Target, methylmalonyl-CoA mutase (possibly a single domain): MEKRIRVLVAKPGLDGHDRGAKVVARALRDAGFEVIYTGLRQTPEQIVEAALQEDVNVVALSLLSGAHNHLFPRIVAMCKEKGMSDVLIVGGGVIPDADIAGLKAAGVSAVFTPGTPTGSIVEFIKTNVK

Starting design, an 82-residue minibinder: DEIENIYFKMQKYQLLIHKRADFLIDIAKKKYGVSEKETISGLDILLAAPTPKEHRKNFNAMPEAFRKFVIDLFKKNLLFNQ

Computed backbone of the complex, before any changes:
């Protein structure tokens, strides 16, 4: 595919842990994706606006604070309100297995835990965009 | 009511809370005995609430020390003062 998949890698809320997000962003760039990394401590509004302005195919949310059951669904709902139903939203970080079904029901397309190889993330995106 | 008023103030000042995150984490730890993890998680949860009803549910489930910290954010102007 000659057209690059555009991925926004974002850290919502007050979580200051960025190593995992940077590792994922690096792996996605190495796989040939166009990656925009928002930096730390973005509000849901900032993330959704960046995704809209950059015309991304994917929003990849990284969170280790334990607030994923609140922040991820809020961002999904806001993307829907902006008419971004075609954008793939994925989540990662320290997310208990028990929470994954609820996040998927809220519209998070996939959840990747710390044990997930970055190649699996790359393959999921290639398979599910468009 | 105080809890609902906190919700609207938190929504109004969300950007400032994000900008001053390290300062607030430090105050919560030093003055309220609230850990960094608990402060980050608690503020994220409260800020993400889509309605005052959900905010009240989340707020009432928080530890007492964290609730006192959040009340004082606005009652004692911690967010705005040095």
């Amino acid at each position: 595919m000659e057209k690059r998949i555009r991925v926004l890698v974002a850290k919502p809320g007050l979580d200051g842990h960025d190593r995992g997000a940077k590792v994922v962003a690096r792996a996605l760039r190495d796989a040939g994706f166009e990656v925009i990394y928002t930096g730390l401590r973005q509000t849901p509004e900032q993330i959704v606006e960046a995704a809209l302005q950059e015309d991304v195919n994917v929003v990849a949310l990284s969170l280790l604070s334990g607030a994923h059951n609140h922040l991820f669904p809020r961002i999904v709902a806001m993307c829907k309100e902006k008419g971004m139903s075609d954008v793939l939203i994925v989540g990662g970080g320290v997310i208990p297995d028990a929470d994954i079904a609820g996040l998927k029901a809220a519209g998070v397309s996939a959840v990747f835990t710390p044990g997930t190889p970055t190649g699996s993330i790359v393959e999921f995106i290639k398979t599910n965009v468009k | 009511d105080e809890i609902e008023n906190i919700y609207f103030k938190m929504q109004k000042y969300q950007l400032l809370i994000h900008k001053r995150a390290d300062f607030l984490i430090d105050i919560a730890k030093k003055k309220y005995g609230v850990s960094e993890k608990e402060t980050i998680s608690g503020l994220d949860i409260l800020l993400a609430a889509p309605t005052p009803k959900e905010h009240r549910k989340n707020f009432n489930a928080m530890p007492e020390a964290f609730r006192k910290f959040v009340i004082d954010l606005f009652k004692k102007n911690l967010l705005f003062n040095q």

The site combines target loops carrying Gly13, Leu14, Arg41, Thr43 and Ser65 to Ala67 with helices carrying Gln46, His70 and Leu71. The binder meets it mainly through its first two helices. All structures and outcomes here are computed predictions, and none has been checked by experiment. Each mutant carries two binder substitutions and is compared with the incumbent, the best design so far.

## Positions 21 and 48

What do Ala21Asp and Ala48Met do? Ala21, in the first helix, rests against the target's Arg41, and Ala48, in the second, against its His70 and Leu71.

Computed binding drops sharply, and the starting design stays. The mutant has no reliable placement on the target; perhaps one or both sites lack room for a larger side chain.

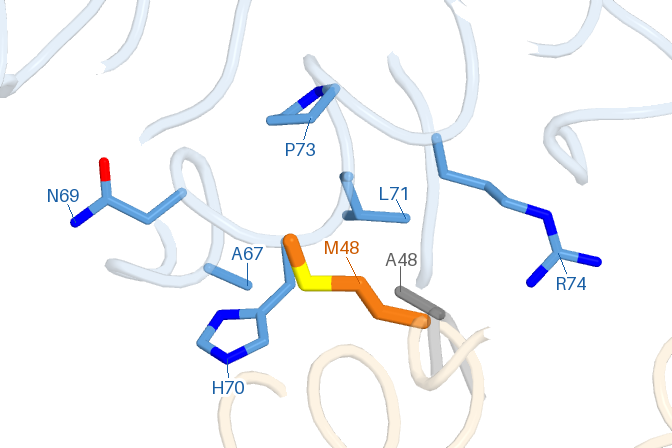
Ala48Met overlaid on the earlier pose near target His70, Leu71 and Arg74, with the old side chain gray, the new one orange and target residues blue. Only one of the repeated predictions is pictured each time, with dashes for its possible hydrogen bonds; only those that persist from model to model count as bonds in the text.

## Positions 25 and 58

How does the binder take Ile25Thr and Asn58Leu? Ile25, in the first helix, only grazes the target's Arg41, as Asn58, in the third, does its His70.

The pair brings a predicted loss and is dropped. No dependable pose emerges, which such faint original contacts do not explain.

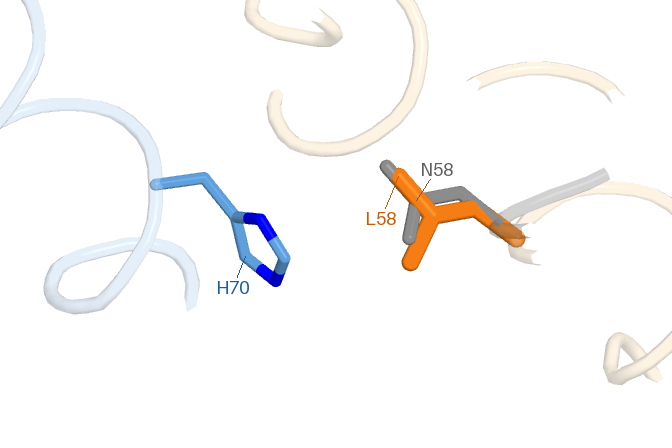
Asn58Leu beside target His70.

## Positions 18 and 41

What follows from His18Leu and Ser41Tyr? His18, in the first helix, lies against the target's Gly13, Leu14, Arg41 and Thr43. Ser41, in the second, skims its Ser65 to Ala67 loop.

Computed binding goes up, and this mutant becomes the incumbent. Leu18 keeps the histidine's contacts and adds the target's Gln42, while Tyr41 settles on its Gly66 and Ala67. Both plausibly cover more nonpolar surface, though their shares cannot be separated.

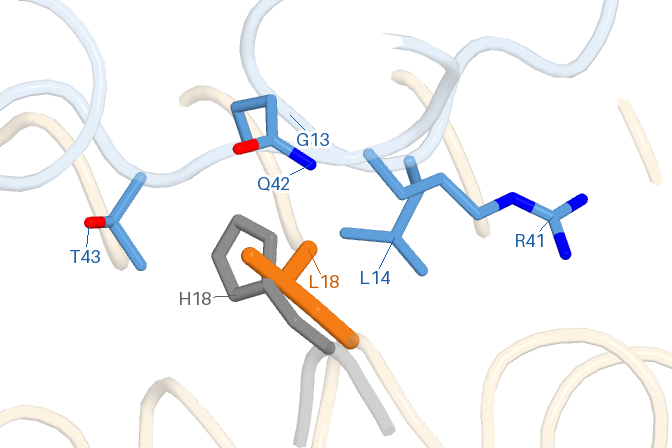
His18Leu among target Gly13, Leu14, Arg41, Gln42 and Thr43.

## Positions 20 and 62

What is the effect of Arg20Lys, in the first helix, with Met62Gln, in a loop? Neither original residue touches the target consistently.

There is a predicted gain, and both are carried forward. The new residues make no steady contact either, but binder Pro50 now meets the target's Arg74. Any benefit is presumably indirect.

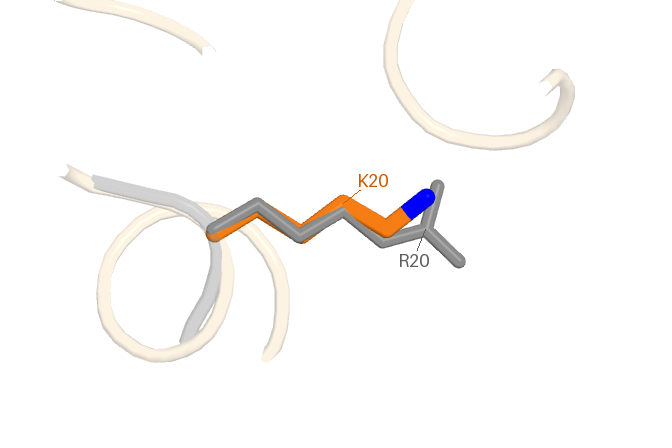
Arg20Lys, with no target residue near enough to draw.

## Positions 18 and 44

How do Leu18Gln and Asp44Glu fare? Leu18 sits between the target's Leu14 and its Arg41 to Thr43 loop. Asp44, in the second helix, lies against the target's Gly13, Ala67 and Leu71 and hydrogen-bonds to its Ser65 and Leu14 backbone.

A large predicted loss leaves the incumbent in place. Gln18 hydrogen-bonds to the target backbone at Gly13 and Arg41, and Glu44 adds a bond at Asp15. However, binder Ile45 loses the target's Ala67, and Pro50 loses Arg74. The new bonds may not repay the cost of stripping water from polar groups.

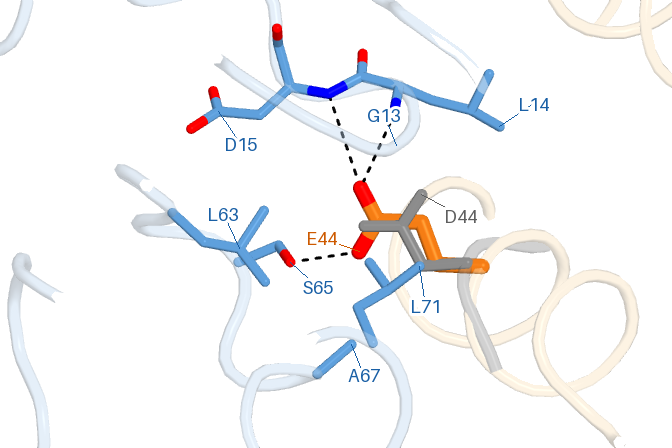
Asp44Glu near target Gly13, Leu14, Asp15 and Ser65.

## Positions 44 and 48

What about Asp44Asn with Ala48Gln? Asp44 bonds to the target's Leu14 backbone and Ser65, and Ala48 touches its His70 and Leu71.

Computed binding falls steeply, so neither is kept, and the pose becomes uncertain. Asparagine swaps a charged hydrogen-bond acceptor for a donor, which may suit these partners poorly, and glutamine adds bulk.

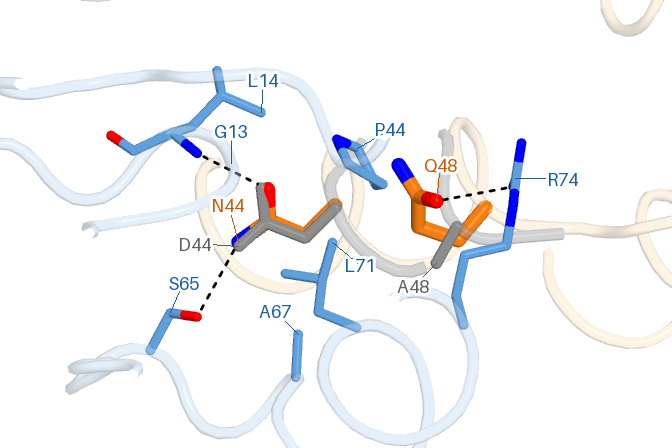
Asp44Asn and Ala48Gln near target Leu14, Ser65, Leu71 and Arg74.

## Positions 22 and 25

Where do Asp22Phe and Ile25Pro lead? Asp22, in the first helix, forms a salt bridge with the target's Arg41, which Ile25 brushes.

They lead to a heavy predicted loss and are discarded. No convincing complex is found. Phenylalanine cannot form the salt bridge and proline tends to break helices, so either could be responsible.

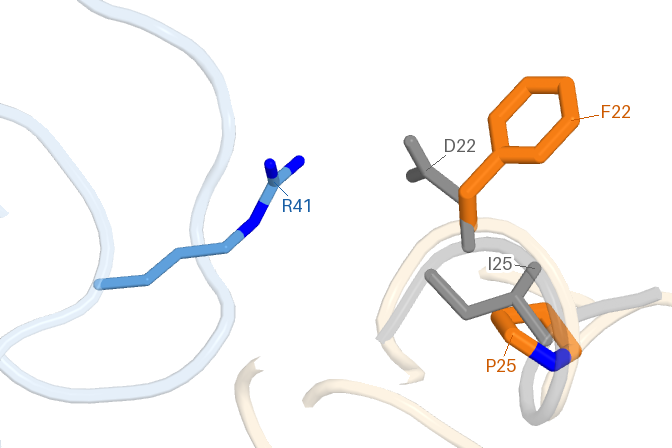
Asp22Phe and Ile25Pro beside target Arg41.

## Positions 9 and 41

What comes of Lys9Gln and Tyr41Glu? Lys9, in the first helix, has no lasting target contact, while Tyr41 covers the target's Gly66 and Ala67.

The incumbent holds, as computed binding goes far down. Gln9 stays clear of the target, and Glu41 touches its Ser65 and Gly66. Binder Leu15 loses the target's Gln46, and Leu18 loses Gln42. Trading a ring for a charge on this loop is the likelier cause.

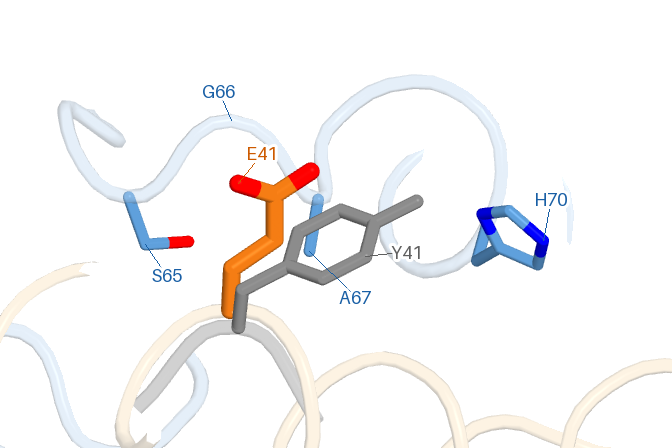
Tyr41Glu beside target Ser65, Gly66 and Ala67.

## Positions 15 and 58

What changes with Leu15Lys and Asn58Trp? Leu15, in the first helix, contacts the target's Thr43 and Gln46, and Asn58 hardly reaches its His70.

A predicted gain makes this mutant the incumbent. Lys15 retains only the Gln46 contact, while Trp58 rests against His70. The broad ring may supply packing that asparagine could not, though lysine could also suit its polar neighbor.

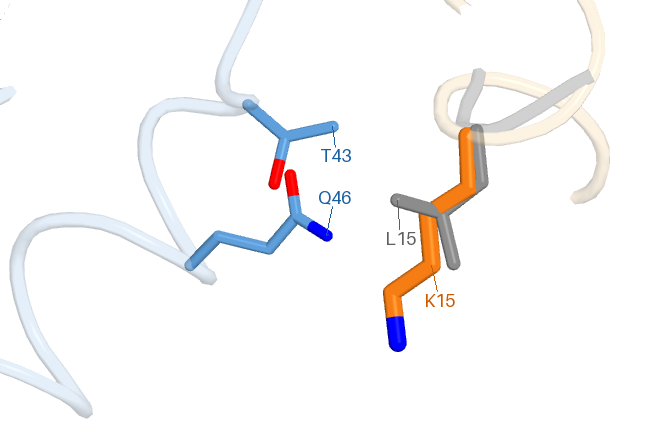
Leu15Lys beside target Thr43 and Gln46.

## Positions 41 and 45

How does the second helix respond to Tyr41Ala and Ile45Phe? Tyr41 lies over the target's Gly66 and Ala67, and Ile45 against its His70.

The predicted loss is large, and the mutant is set aside. Ala41 just grazes the target's Ser65, and Phe45 takes over Gly66 and Ala67. Binder Pro50 moves from the target's Arg74 to His70, and Asp44 gains Leu14 but loses Leu71. Relocating the ring seems to shift the helix.

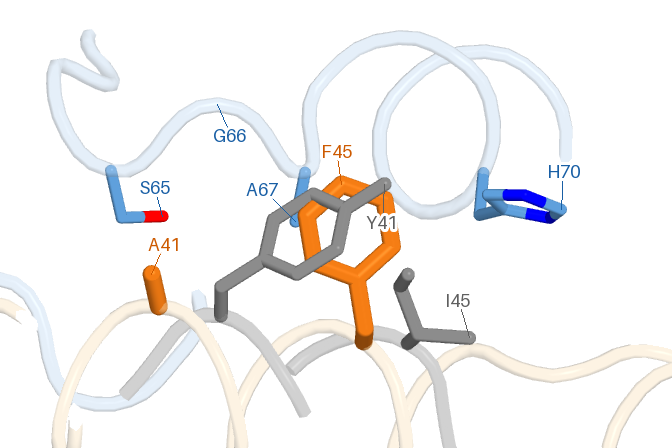
Tyr41Ala and Ile45Phe near target Ser65, Gly66, Ala67 and His70.

## Positions 41 and 48

What happens when Tyr41Asn accompanies Ala48Gln? The tyrosine contacts the target's Gly66 and Ala67, the alanine its His70 and Leu71.

Computed binding goes down a long way, leaving the incumbent unchanged. Asn41 hydrogen-bonds to the target's Ser65 backbone, and Gln48 keeps the alanine's partners, but binder Pro50 parts from the target's Arg74. The hydrogen bond probably cannot replace the ring's packing.

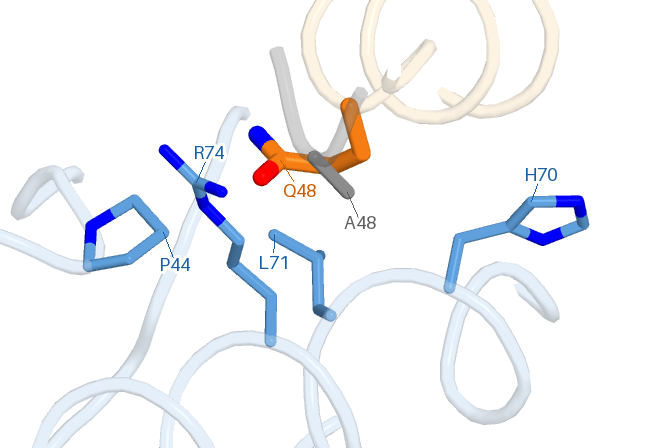
Ala48Gln near target Pro44, His70, Leu71 and Arg74.

## Positions 40 and 44

What results from Ile40Tyr and Asp44Ser? Ile40, in the second helix, leans on the target's Leu14, whose backbone bonds to Asp44.

Neither survives a large predicted loss. The binder cannot be placed with confidence; serine may be too short to bridge the target's loops, and tyrosine may crowd its Leu14.

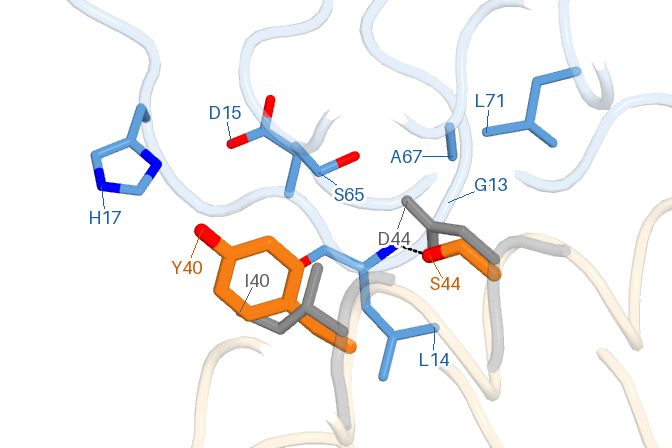
Ile40Tyr and Asp44Ser near target Leu14, Asp15, His17 and Ser65.

## Positions 40 and 44 again

And Ile40Ala with Asp44Glu? Ile40 meets the side of the target's Leu14, and Asp44 links that residue's backbone to Ser65.

Computed binding is much lower, and the incumbent stands. Ala40 scarcely reaches Leu14, while Glu44 keeps the aspartate's bonds and adds the target's Asp15 backbone. Lost nonpolar packing, a strained fit for the longer acid, or both may be to blame.

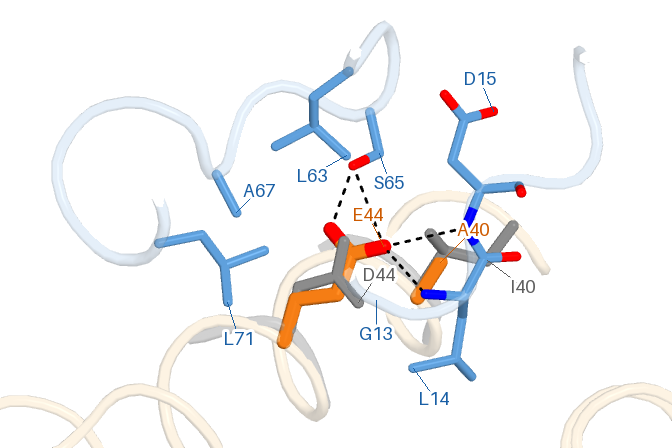
Ile40Ala and Asp44Glu near target Leu14, Asp15 and Ser65.

## Positions 41 and 45 again

What do Tyr41Ser and Ile45Gln bring? The original residues cover the target's Gly66, Ala67 and His70.

They bring a steep predicted loss and are rejected. Ser41 and Gln45 hydrogen-bond to the target backbone at Ser65 and Gly66 respectively. Binder Asp44 slips from the target's Ala67 and Leu71 toward Leu14 and Ser65, and Pro50 trades Arg74 for His70. This patch appears to prefer nonpolar cover.

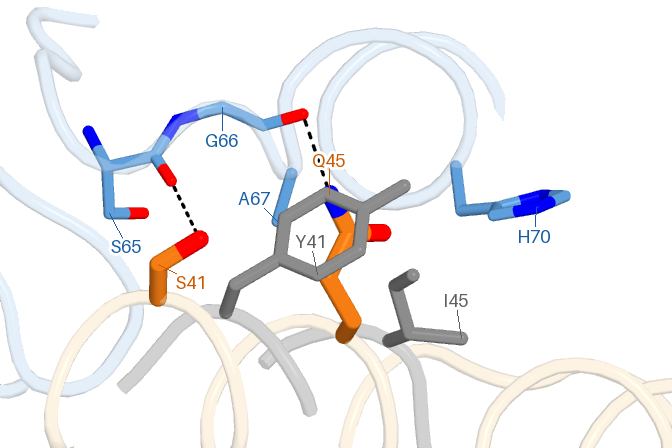
Tyr41Ser and Ile45Gln near target Ser65, Gly66, Ala67 and His70.

## Positions 25 and 44

How do Ile25Glu and Asp44Val compare? Ile25 lightly touches the target's Arg41, and Asp44 bonds to its Leu14 backbone and Ser65.

Computed binding plunges, so the incumbent remains. No trustworthy pose is found. Valine's side chain cannot hydrogen-bond, a plausible cause, although every mutant replacing Ile25 has also lacked a clear pose.

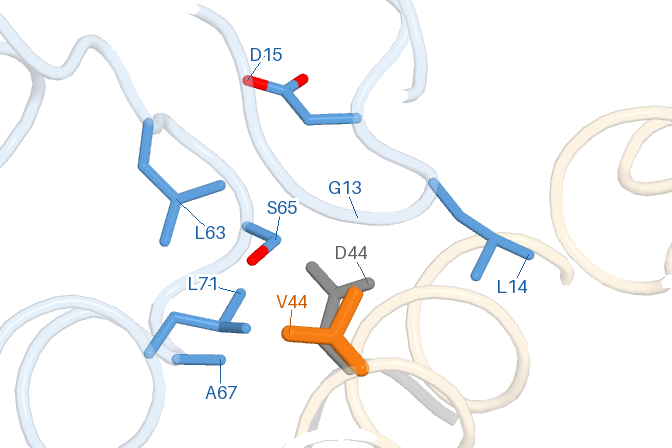
Asp44Val overlaid on the earlier pose near target Gly13, Leu14 and Ser65.

## Positions 18 and 48

What is the outcome of Leu18Ile and Ala48Lys? Leu18 nestles among the target's Gly13, Leu14 and Arg41 to Thr43, and Ala48 against its His70 and Leu71.

This pair is dropped after a large predicted loss, and its placement is unresolved. Isoleucine branches nearer the backbone and may fit less well, while lysine brings length and positive charge near the target's Arg74.

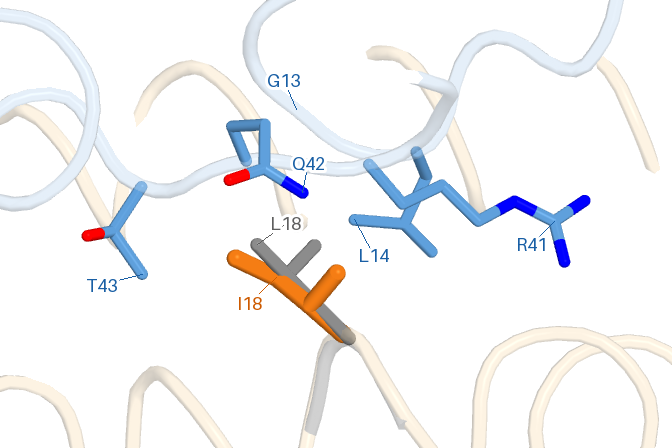
Leu18Ile overlaid on the earlier pose among target Gly13, Leu14, Arg41, Gln42 and Thr43.

## What the target wants

The best design carries Leu15Lys, His18Leu, Arg20Lys, Ser41Tyr, Asn58Trp and Met62Gln. Its modelled interface is confident, and its predicted gain over the start is large.

Its sequence: DEIENIYFKMQKYQKLILKKADFLIDIAKKKYGVSEKETIYGLDILLAAPTPKEHRKWFNAQPEAFRKFVIDLFKKNLLFNQ

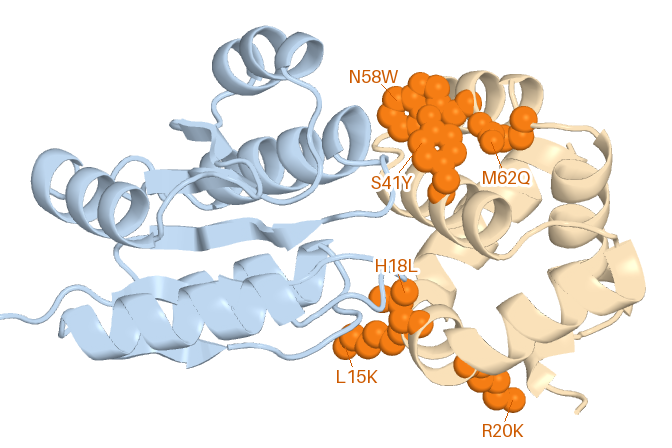
The final complex, with the target pale blue, the binder pale orange and substituted side chains as orange spheres.

Because substitutions come in pairs, individual preferences are inferences. The predictions favor aspartate at binder position 44, bonded to the target's Leu14 backbone and Ser65, and retain Asp22 opposite its Arg41. Around the target's Leu14 they favor nonpolar packing from binder Leu18, Ala21, Ile40 and Leu43. They also favor tyrosine at 41 over the target's Gly66 and Ala67, with Ile45, a small Ala48 and Trp58 around its His70. At the edges, binder Lys15 meets the target's Gln46, and Pro50 meets Arg74.

The predictions argue against replacing Asp44 or Ile25, enlarging Ala48, removing the ring at 41, or exchanging nonpolar packing for extra backbone hydrogen bonds.